# Fitting an antibody Fv to a GIY-YIG domain surface

How can a binder satisfy opposite charges while fitting closely against the nonpolar groups among them? This site on a GIY-YIG domain-containing protein from Bacillota poses that problem: its helices and strand mix glutamates, lysine and arginine with tyrosine, alanine and methionine.

Target sequence: MKQEGHSPKGTPFYCCQEFIYRKGRISMNYTYILTCADGTFYCGWTNDLDKRLKVHNQGKGAKYTKPRRPVVLSYYEAFETKQEAMSREYAIKHMSRAEKEHLIKKTGFQRTS

Starting Fv: VH: EVQLQQSGAELVKPGASVKLSCTASGFSTISYYLHWVKQRPEKGLEWIGRIVPYNGDTKYDPKFQDKATITADTSSNTAYLQLSSLTSEDTAVYYCAGQDGSSLDYWGQGTTLTVSS VL: DIQMTQSPASLSASVGETVTITCRASGNIDKWLAWYQQKQGKSPQLLVYNANSLEDGVPSRFSGSGSGTQYSLKINSLQPEDFGSYYCQHNLGGRFTFGGGTKLEIK

Computed backbone of the complex, before any changes:
Amino acid sequence: MKQEGHSPKGTPFYCCQEFIYRKGRISMNYTYILTCADGTFYCGWTNDLDKRLKVHNQGKGAKYTKPRRPVVLSYYEAFETKQEAMSREYAIKHMSRAEKEHLIKKTGFQRTS
Amino acid sequence: EVQLQQSGAELVKPGASVKLSCTASGFSTISYYLHWVKQRPEKGLEWIGRIVPYNGDTKYDPKFQDKATITADTSSNTAYLQLSSLTSEDTAVYYCAGQDGSSLDYWGQGTTLTVSS
Amino acid sequence: DIQMTQSPASLSASVGETVTITCRASGNIDKWLAWYQQKQGKSPQLLVYNANSLEDGVPSRFSGSGSGTQYSLKINSLQPEDFGSYYCQHNLGGRFTFGGGTKLEIK
């Protein structure tokens, strides 16, 4: 599977989009926080942020997010391995709401619409 | 308030090992990662690695993979840096740092290690 | 691994001048870059995170900018307390790689 990982932005990450792609390129793995329409948070991990955000907003992402659409990407981190992203997901899921709010504020990340 | 308190200066002989410590207060071992950073005299900062305290997972810069071992004791909120087979190249100040989000927001005072014959 | 090239290595400037320090990454780091100040004999301190977000308590004369592979730290109207060393650092992929540093000295 491969390929193409991205940040929200302004400009998407380029990724596995690339033809040089068979030469040991390491796919990035992301841990993310979504802000749901009801103001609650959902934390997950993925190897393709743009695709995952679309799947959540199509109602096919998770049982939690389906009735709470639209969802907005509010935070993410990138890792070389999925084990790292899953470990961070575990850490974030155990944070209080205040800790998650601090994390989101601290990164300065913004979703543009 | 997050504070990182490091162990005192060390003077050791080449070939020995040393274990430096960093004790955190106001720091959640679930929420935050601890990092170690090396600074040789009149040199820049070098990232050694970090530990995820709640599960012990580590990641190292390849340069330090065979030199450094990072561990943590969550019951005492203390992280450790063990350096093996010491040489004069290991003489430096070693900082511990606390990750908050995507940056190293909290820094210990540094521990000076001198490796001298 | 993404390497950081920081320039200049040293810089002399007078109080009141404006200076710019740059970091170039060997690959796109998508604004996952921080700037640190280290005064002589002291621990580093965070100035800027996520390329352009100022840490609380940092004077507004500091600003970060950039995207992709090119990033800058600008210091307007230098003050005596601004002299010291400055480091950029990326954290993409869970690695925290520092640039080589810039020593900012009084002219």

All structures here, and all verdicts on whether binding improves, weakens or holds, are computed rather than measured. Binder residues are marked VH or VL and numbered sequentially along each chain, not by an antibody scheme. Each round mutates the parent sequence, the best design so far.

## The VL loops and their VH neighbors

Round 1 mutates VL Trp32 to Val and VL Gly94 to Tyr. The predicted effect is strongly negative. In the parent, the CDR-L1 tryptophan hydrogen-bonds to target Tyr76 and lies against it and Glu77, while the CDR-L3 glycine skims target Ala78 and Phe79. Lost aromatic surface or new crowding could be responsible, but the variant cannot be placed reliably.

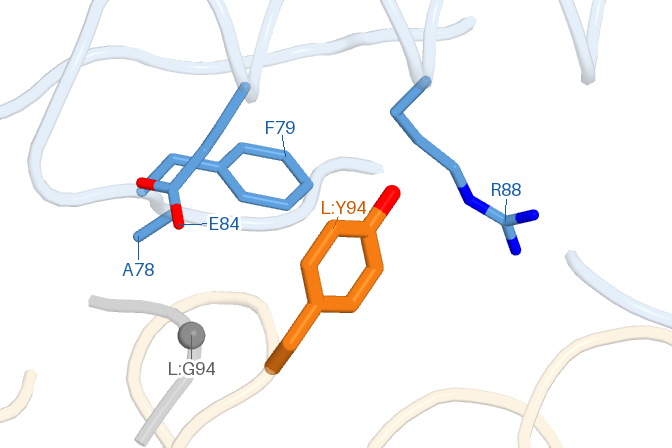
VL Gly94 to Tyr, with the old residue gray, the new one orange, and target Ala78, Phe79, Glu84 and Arg88 blue. These views use one predicted model apiece and draw its polar contacts as dashes; the discussion ignores those that don't recur across predictions.

Round 2 combines VH Arg50 to Asn, VH Tyr54 to Trp, VL Asp30 to Asn and VL Tyr49 to Phe. Predicted affinity falls sharply. No dependable structure emerges, but neutral asparagine cannot keep the arginine's salt bridge to target Glu84, and phenylalanine has no hydroxyl to offer the backbone of target Lys106.

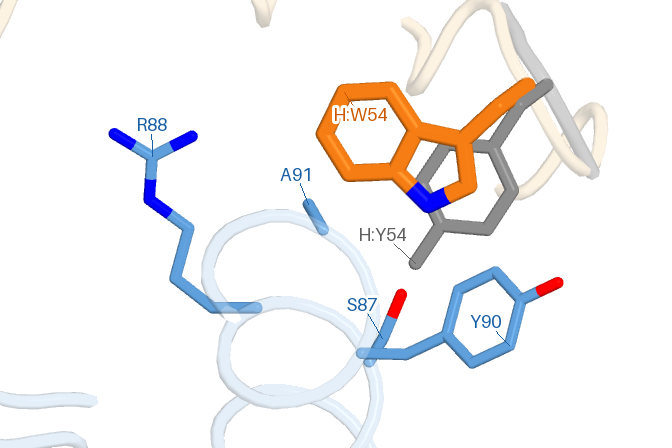
VH Tyr54 to Trp, laid onto the parent's pose, near target Ser87, Tyr90 and Ala91.

In round 3, VH Tyr33 to Glu with VL Asn50 to Tyr is predicted to be deleterious. The original tyrosine rests on target Arg88, and the asparagine hydrogen-bonds to the backbone of target Thr107. Both interactions may suffer, although the new arrangement is uncertain.

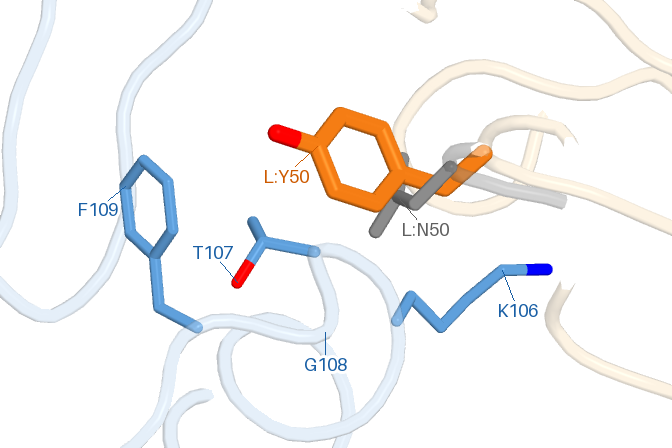
VL Asn50 to Tyr beside target Lys106, Thr107, Gly108 and Phe109.

Round 4, VL Ser53 to Asn with VL Gly93 to Asp, is disfavored by the calculation. The serine only grazes the target, whereas the glycine pairs backbone to backbone with target Ala78. A side chain might disturb this pairing, but there is no reliable model to check.

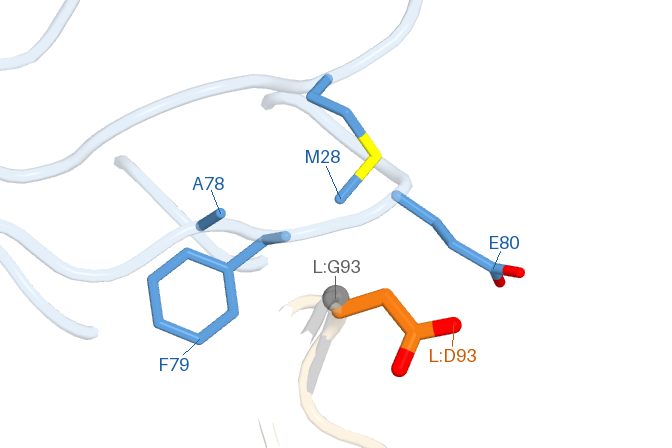
VL Gly93 to Asp near target Met28, Ala78, Phe79 and Glu80.

Round 5 changes VH Ile30 to Asp and VL Asn28 to Gly, and predicted affinity falls steeply. The isoleucine merely brushes target Tyr90, Ala91 and His94, and the asparagine has no lasting contact. These contacts do not explain the loss, and the variant's placement is unresolved.

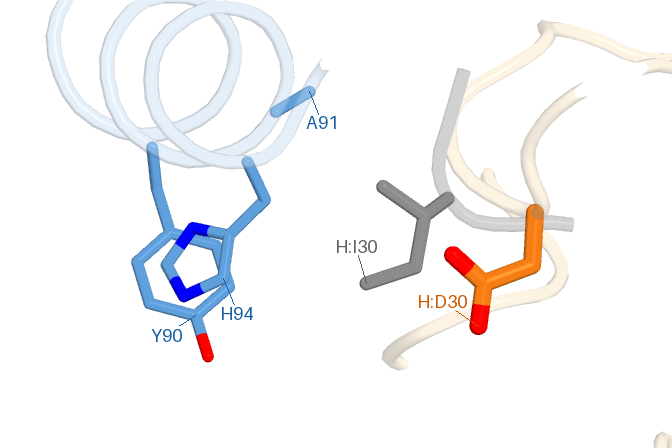
VH Ile30 to Asp, laid onto the parent's pose, near target Tyr90, Ala91 and His94.

Round 6 pairs VH Tyr33 to Asp with VH Lys59 to Thr. The calculation strongly disfavors it. Threonine cannot reproduce the lysine's salt bridges to target Glu80 and Glu84, and aspartate lacks the ring that covers target Arg88. Either loss could matter, though no trustworthy pose results. The starting Fv remains the parent sequence.

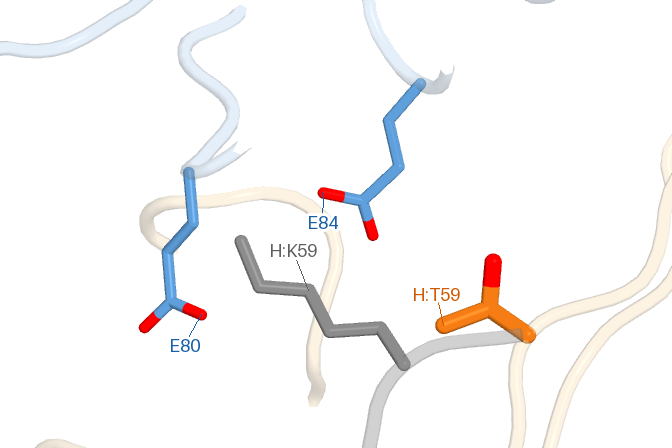
VH Lys59 to Thr opposite target Glu80 and Glu84.

## CDR-H2 and the CDR-L2 region

Round 7 introduces VH Val52 to Leu and VL Tyr49 to Thr. The predicted effect is positive, and both mutations enter the parent sequence. Where valine scarcely reaches target Ser87, the longer leucine packs against Ser87 and Ala91. Nearby, VH Ser31 gains a hydrogen bond to the target Ala91 backbone, and VH Tyr32 meets target Met95. The framework threonine gives up most of the tyrosine's contact with target Lys106 and Thr107, and hydrogen bonds from VH Tyr54 to target Ser87 and VL Asp30 to target Tyr76 disappear. Better helix packing plausibly outweighs these losses.

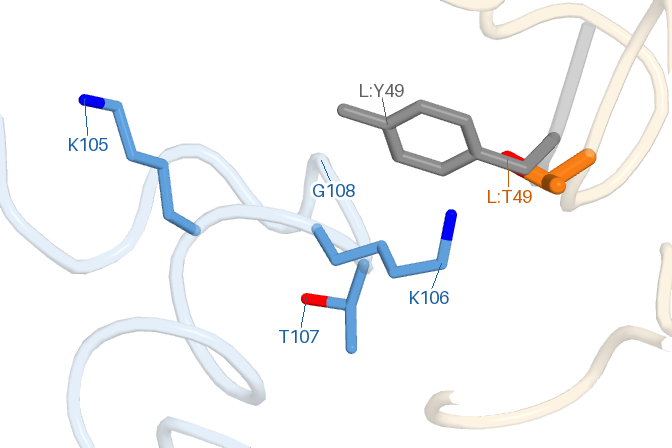
VL Tyr49 to Thr beside target Lys105, Lys106, Thr107 and Gly108.

Round 8, VH Asn55 to Val with VL Asn50 to Leu, is predicted to be neutral and is not retained. Valine trades a hydrogen bond to target Ser87 for packing on Ser87 and Tyr90, while leucine settles against target Thr107. Added packing may roughly repay the lost bond.

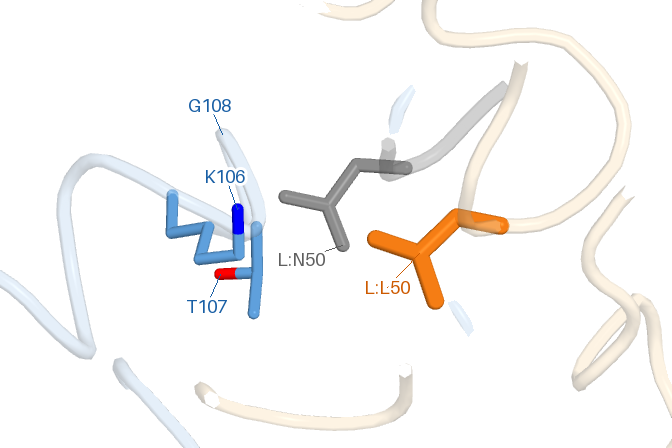
VL Asn50 to Leu near target Lys106, Thr107 and Gly108.

Round 9 mutates VH Ser28 to Thr, VH Ser103 to Asp, VL Asn50 to Ser and VL Ser53 to Asn. Predicted affinity falls, so the parent stands. All four positions have little or no contact beforehand. VL Ser50 gains a hydrogen bond to the target Thr107 backbone while VL Arg95 loses packing on target Glu80, an exchange that does not clearly explain the decline.

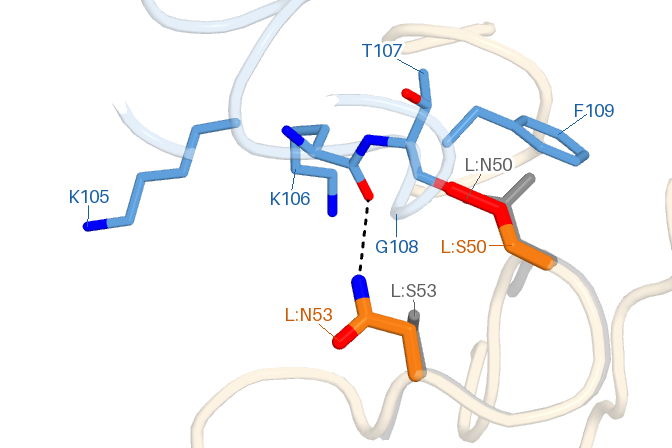
VL Asn50 to Ser and VL Ser53 to Asn along target Lys105 through Phe109.

Round 10 changes VH Tyr54 to Ile and VH Asn55 to Asp. Predicted affinity rises, and both are kept. The parent's tyrosine packs only on target Tyr90, but isoleucine contacts Tyr90, Ala91 and His94, suggesting that a compact, branched side chain fits this helix better. Aspartate preserves the hydrogen bond to target Ser87, and VH Ser31, Tyr32 and Asp57 gain packing. The two mutations' contributions cannot be separated.

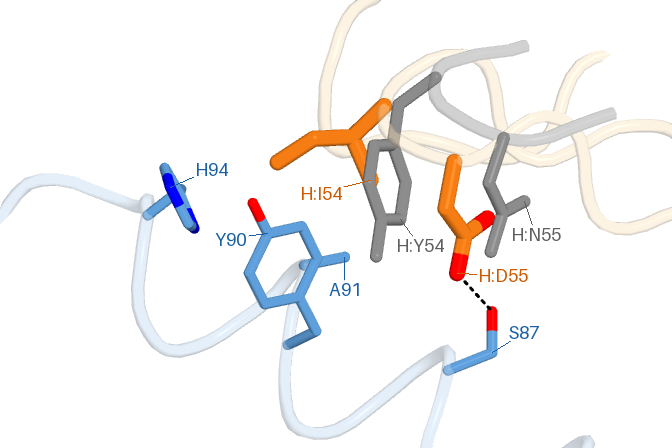
VH Tyr54 to Ile and VH Asn55 to Asp with target Ser87, Tyr90, Ala91 and His94.

In round 11, VH Ile54 to Tyr with VL Trp32 to Phe has a negative predicted effect and is discarded. Tyrosine gains a hydrogen bond to target Tyr90 but loses packing on Ala91 and His94. Phenylalanine still lies against target Tyr76. Reduced helix coverage is a likely cause, although the smaller VL ring may contribute.

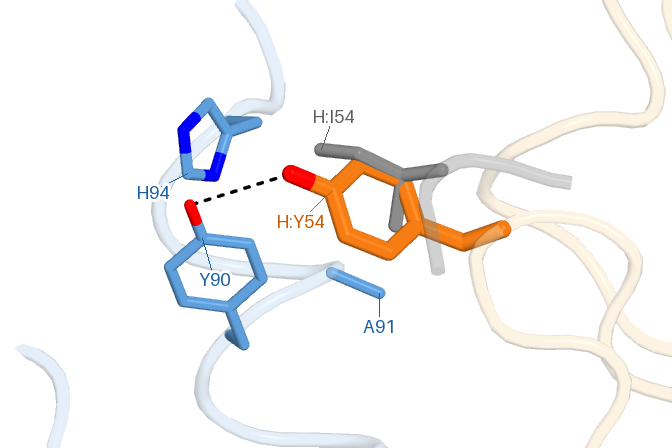
VH Ile54 to Tyr beside target Tyr90, Ala91 and His94.

## CDR-H1 and CDR-H3

Round 12 combines VH Ser31 to Arg and VH Asp100 to Gly. The pair is predicted to be deleterious and is dropped. Arginine forms a salt bridge to target Glu99 but forfeits serine's hydrogen bond to Ala91. Glycine loses aspartate's hydrogen bond to target His102 and its packing on Lys106, and the binder shifts. The new ion pair apparently cannot compensate.

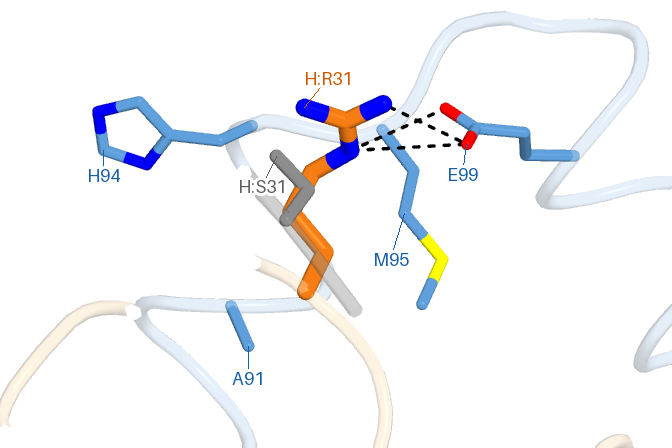
VH Ser31 to Arg near target Ala91, His94, Met95 and Glu99.

With VH Ser31 to Thr and VL Thr49 to Tyr, round 13 leaves predicted affinity essentially unchanged, and the parent stays. The VH threonine loses the hydrogen bond to target Ala91 but reaches His94, while the tyrosine restores packing on target Lys106. These effects may cancel, or each may be small.

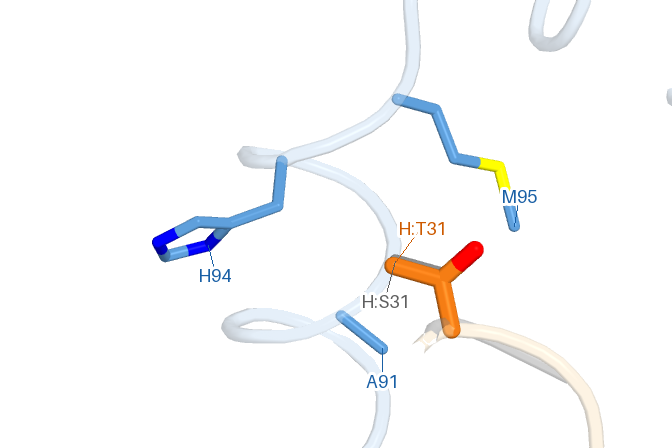
VH Ser31 to Thr with target Ala91, His94 and Met95.

Round 14 introduces VH Leu34 to Met, VH Gly101 to Ala, VH Ser102 to Thr and VL Thr49 to Tyr. The set is favored by the calculation, and all four are carried forward. Alanine and tyrosine turn glancing contacts into packing on target Lys106, whose backbone also hydrogen-bonds to the tyrosine. VH Asp100 gains a salt bridge to the same lysine. The new threonine only skims target Tyr75 and Glu77, and methionine makes no stable contact. The gain may come from engaging both the lysine's hydrocarbon stem and its charged tip.

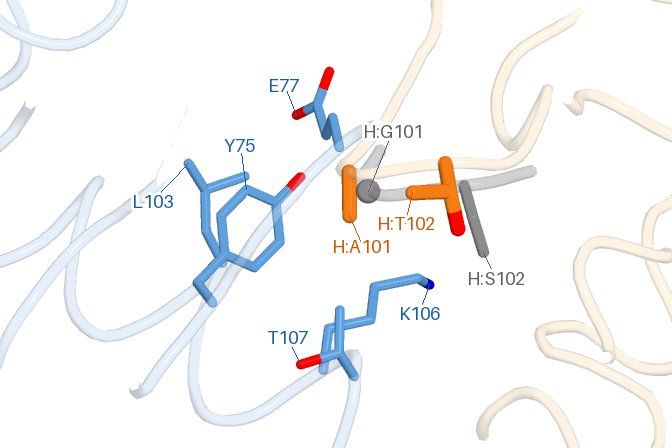
VH Gly101 to Ala and VH Ser102 to Thr among target Tyr75, Glu77, Leu103, Lys106 and Thr107.

## The helix-facing VH loops and CDR-L1

Round 15 mutates VH Leu52 to Val and VL Trp32 to Ser. The predicted effect is strongly negative, and neither is kept. Valine hardly reaches target Ser87 and Ala91, and serine loses target Tyr76. The binder moves, and VH Ser31 loses its hydrogen bonds to target Arg88 and Ala91. The larger side chains may therefore help hold the binder's orientation.

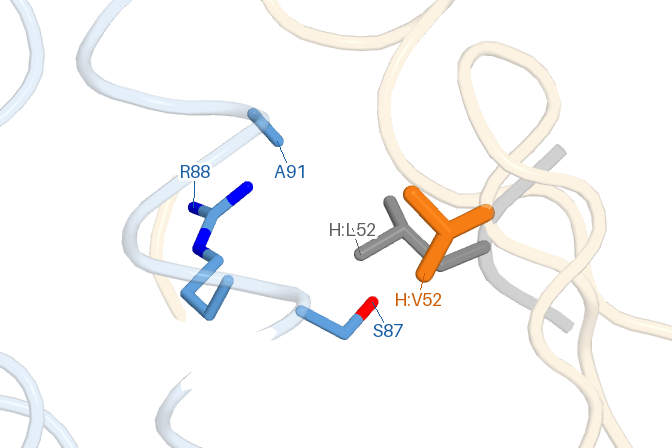
VH Leu52 to Val beside target Ser87, Arg88 and Ala91.

Round 16, VH Ser31 to Tyr with VH Leu52 to Gly, is predicted to be highly deleterious and is set aside. Glycine removes leucine's packing entirely, while tyrosine reaches target His94 but loses the Ala91 hydrogen bond and Met95 contact. VH Tyr32, Ile54 and Asp57 also lose packing, suggesting that these loop positions depend on one another.

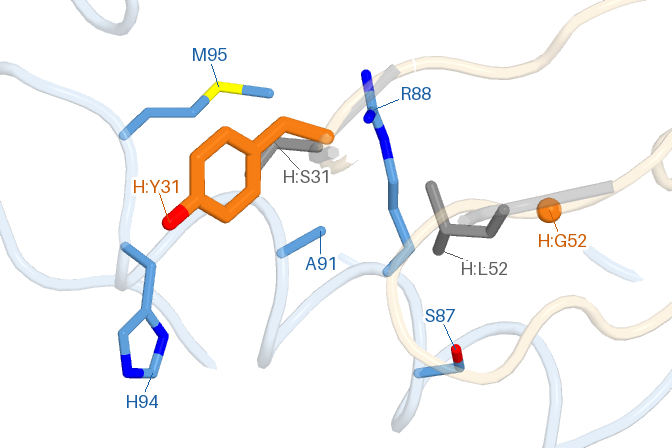
VH Ser31 to Tyr and VH Leu52 to Gly with target Ser87, Arg88, Ala91, His94 and Met95.

Round 17 combines VH Ser31 to Thr, VH Ile54 to Tyr, VH Asp55 to Asn and VL Trp32 to Arg. Predicted affinity falls, leaving the parent in place. Asparagine keeps the bond to target Ser87, and arginine still lies on target Tyr76. However, threonine loses the hydrogen bonds to target Arg88 and Ala91, and tyrosine packs only on target Tyr90, consistent with a looser fit along the helix.

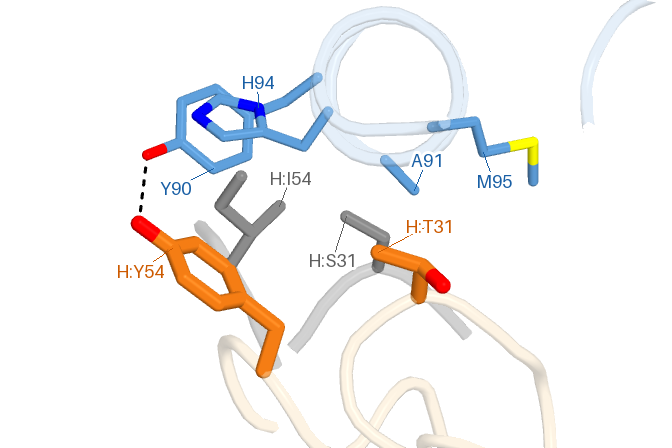
VH Ser31 to Thr and VH Ile54 to Tyr near target Tyr90, Ala91, His94 and Met95.

## The whole interface

The best design comes from round 14, with predicted binding far better than the start. It carries VH Met34, Leu52, Ile54, Asp55, Ala101 and Thr102, while VL has returned to its original sequence.

Final Fv: VH: EVQLQQSGAELVKPGASVKLSCTASGFSTISYYMHWVKQRPEKGLEWIGRILPIDGDTKYDPKFQDKATITADTSSNTAYLQLSSLTSEDTAVYYCAGQDATSLDYWGQGTTLTVSS VL: DIQMTQSPASLSASVGETVTITCRASGNIDKWLAWYQQKQGKSPQLLVYNANSLEDGVPSRFSGSGSGTQYSLKINSLQPEDFGSYYCQHNLGGRFTFGGGTKLEIK

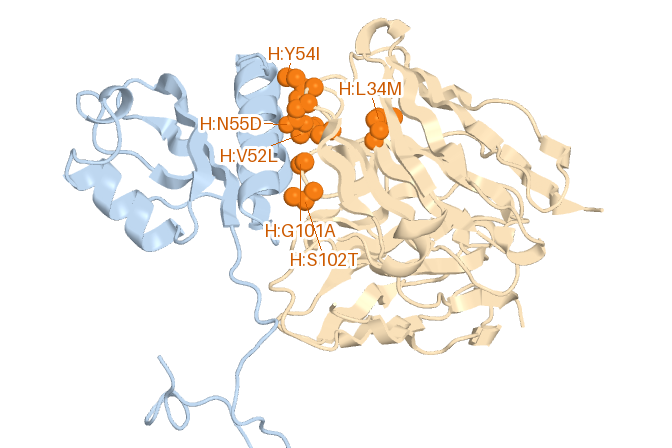
The final complex, with the target pale blue, the binder pale orange and side chains that differ from the start as orange spheres.

The predictions favor medium-sized aliphatic side chains, VH Leu52 and Ile54, against the target helix from Ser87 to His94, flanked by the small hydrogen-bonding VH Ser31 and Asp55. They favor complementary charges: VH Arg50, VH Lys59 and VL Arg95 at target Glu80 and Glu84, and VH Asp100, VH Asp105 and VL Glu55 around target Lys106, where VH Ala101 and VL Tyr49 add packing. At the target strand, they favor VL Trp32 against Tyr76, and VL Gly93 and Gly94 for backbone pairing with Ala78.

They disfavor combinations that shrink VH Leu52, replace VL Trp32, put bulky residues at VH 31 or acids at VH 33, add side chains to those glycines, or remove salt bridges. Because no round changes just one residue, each preference remains an inference from grouped mutations.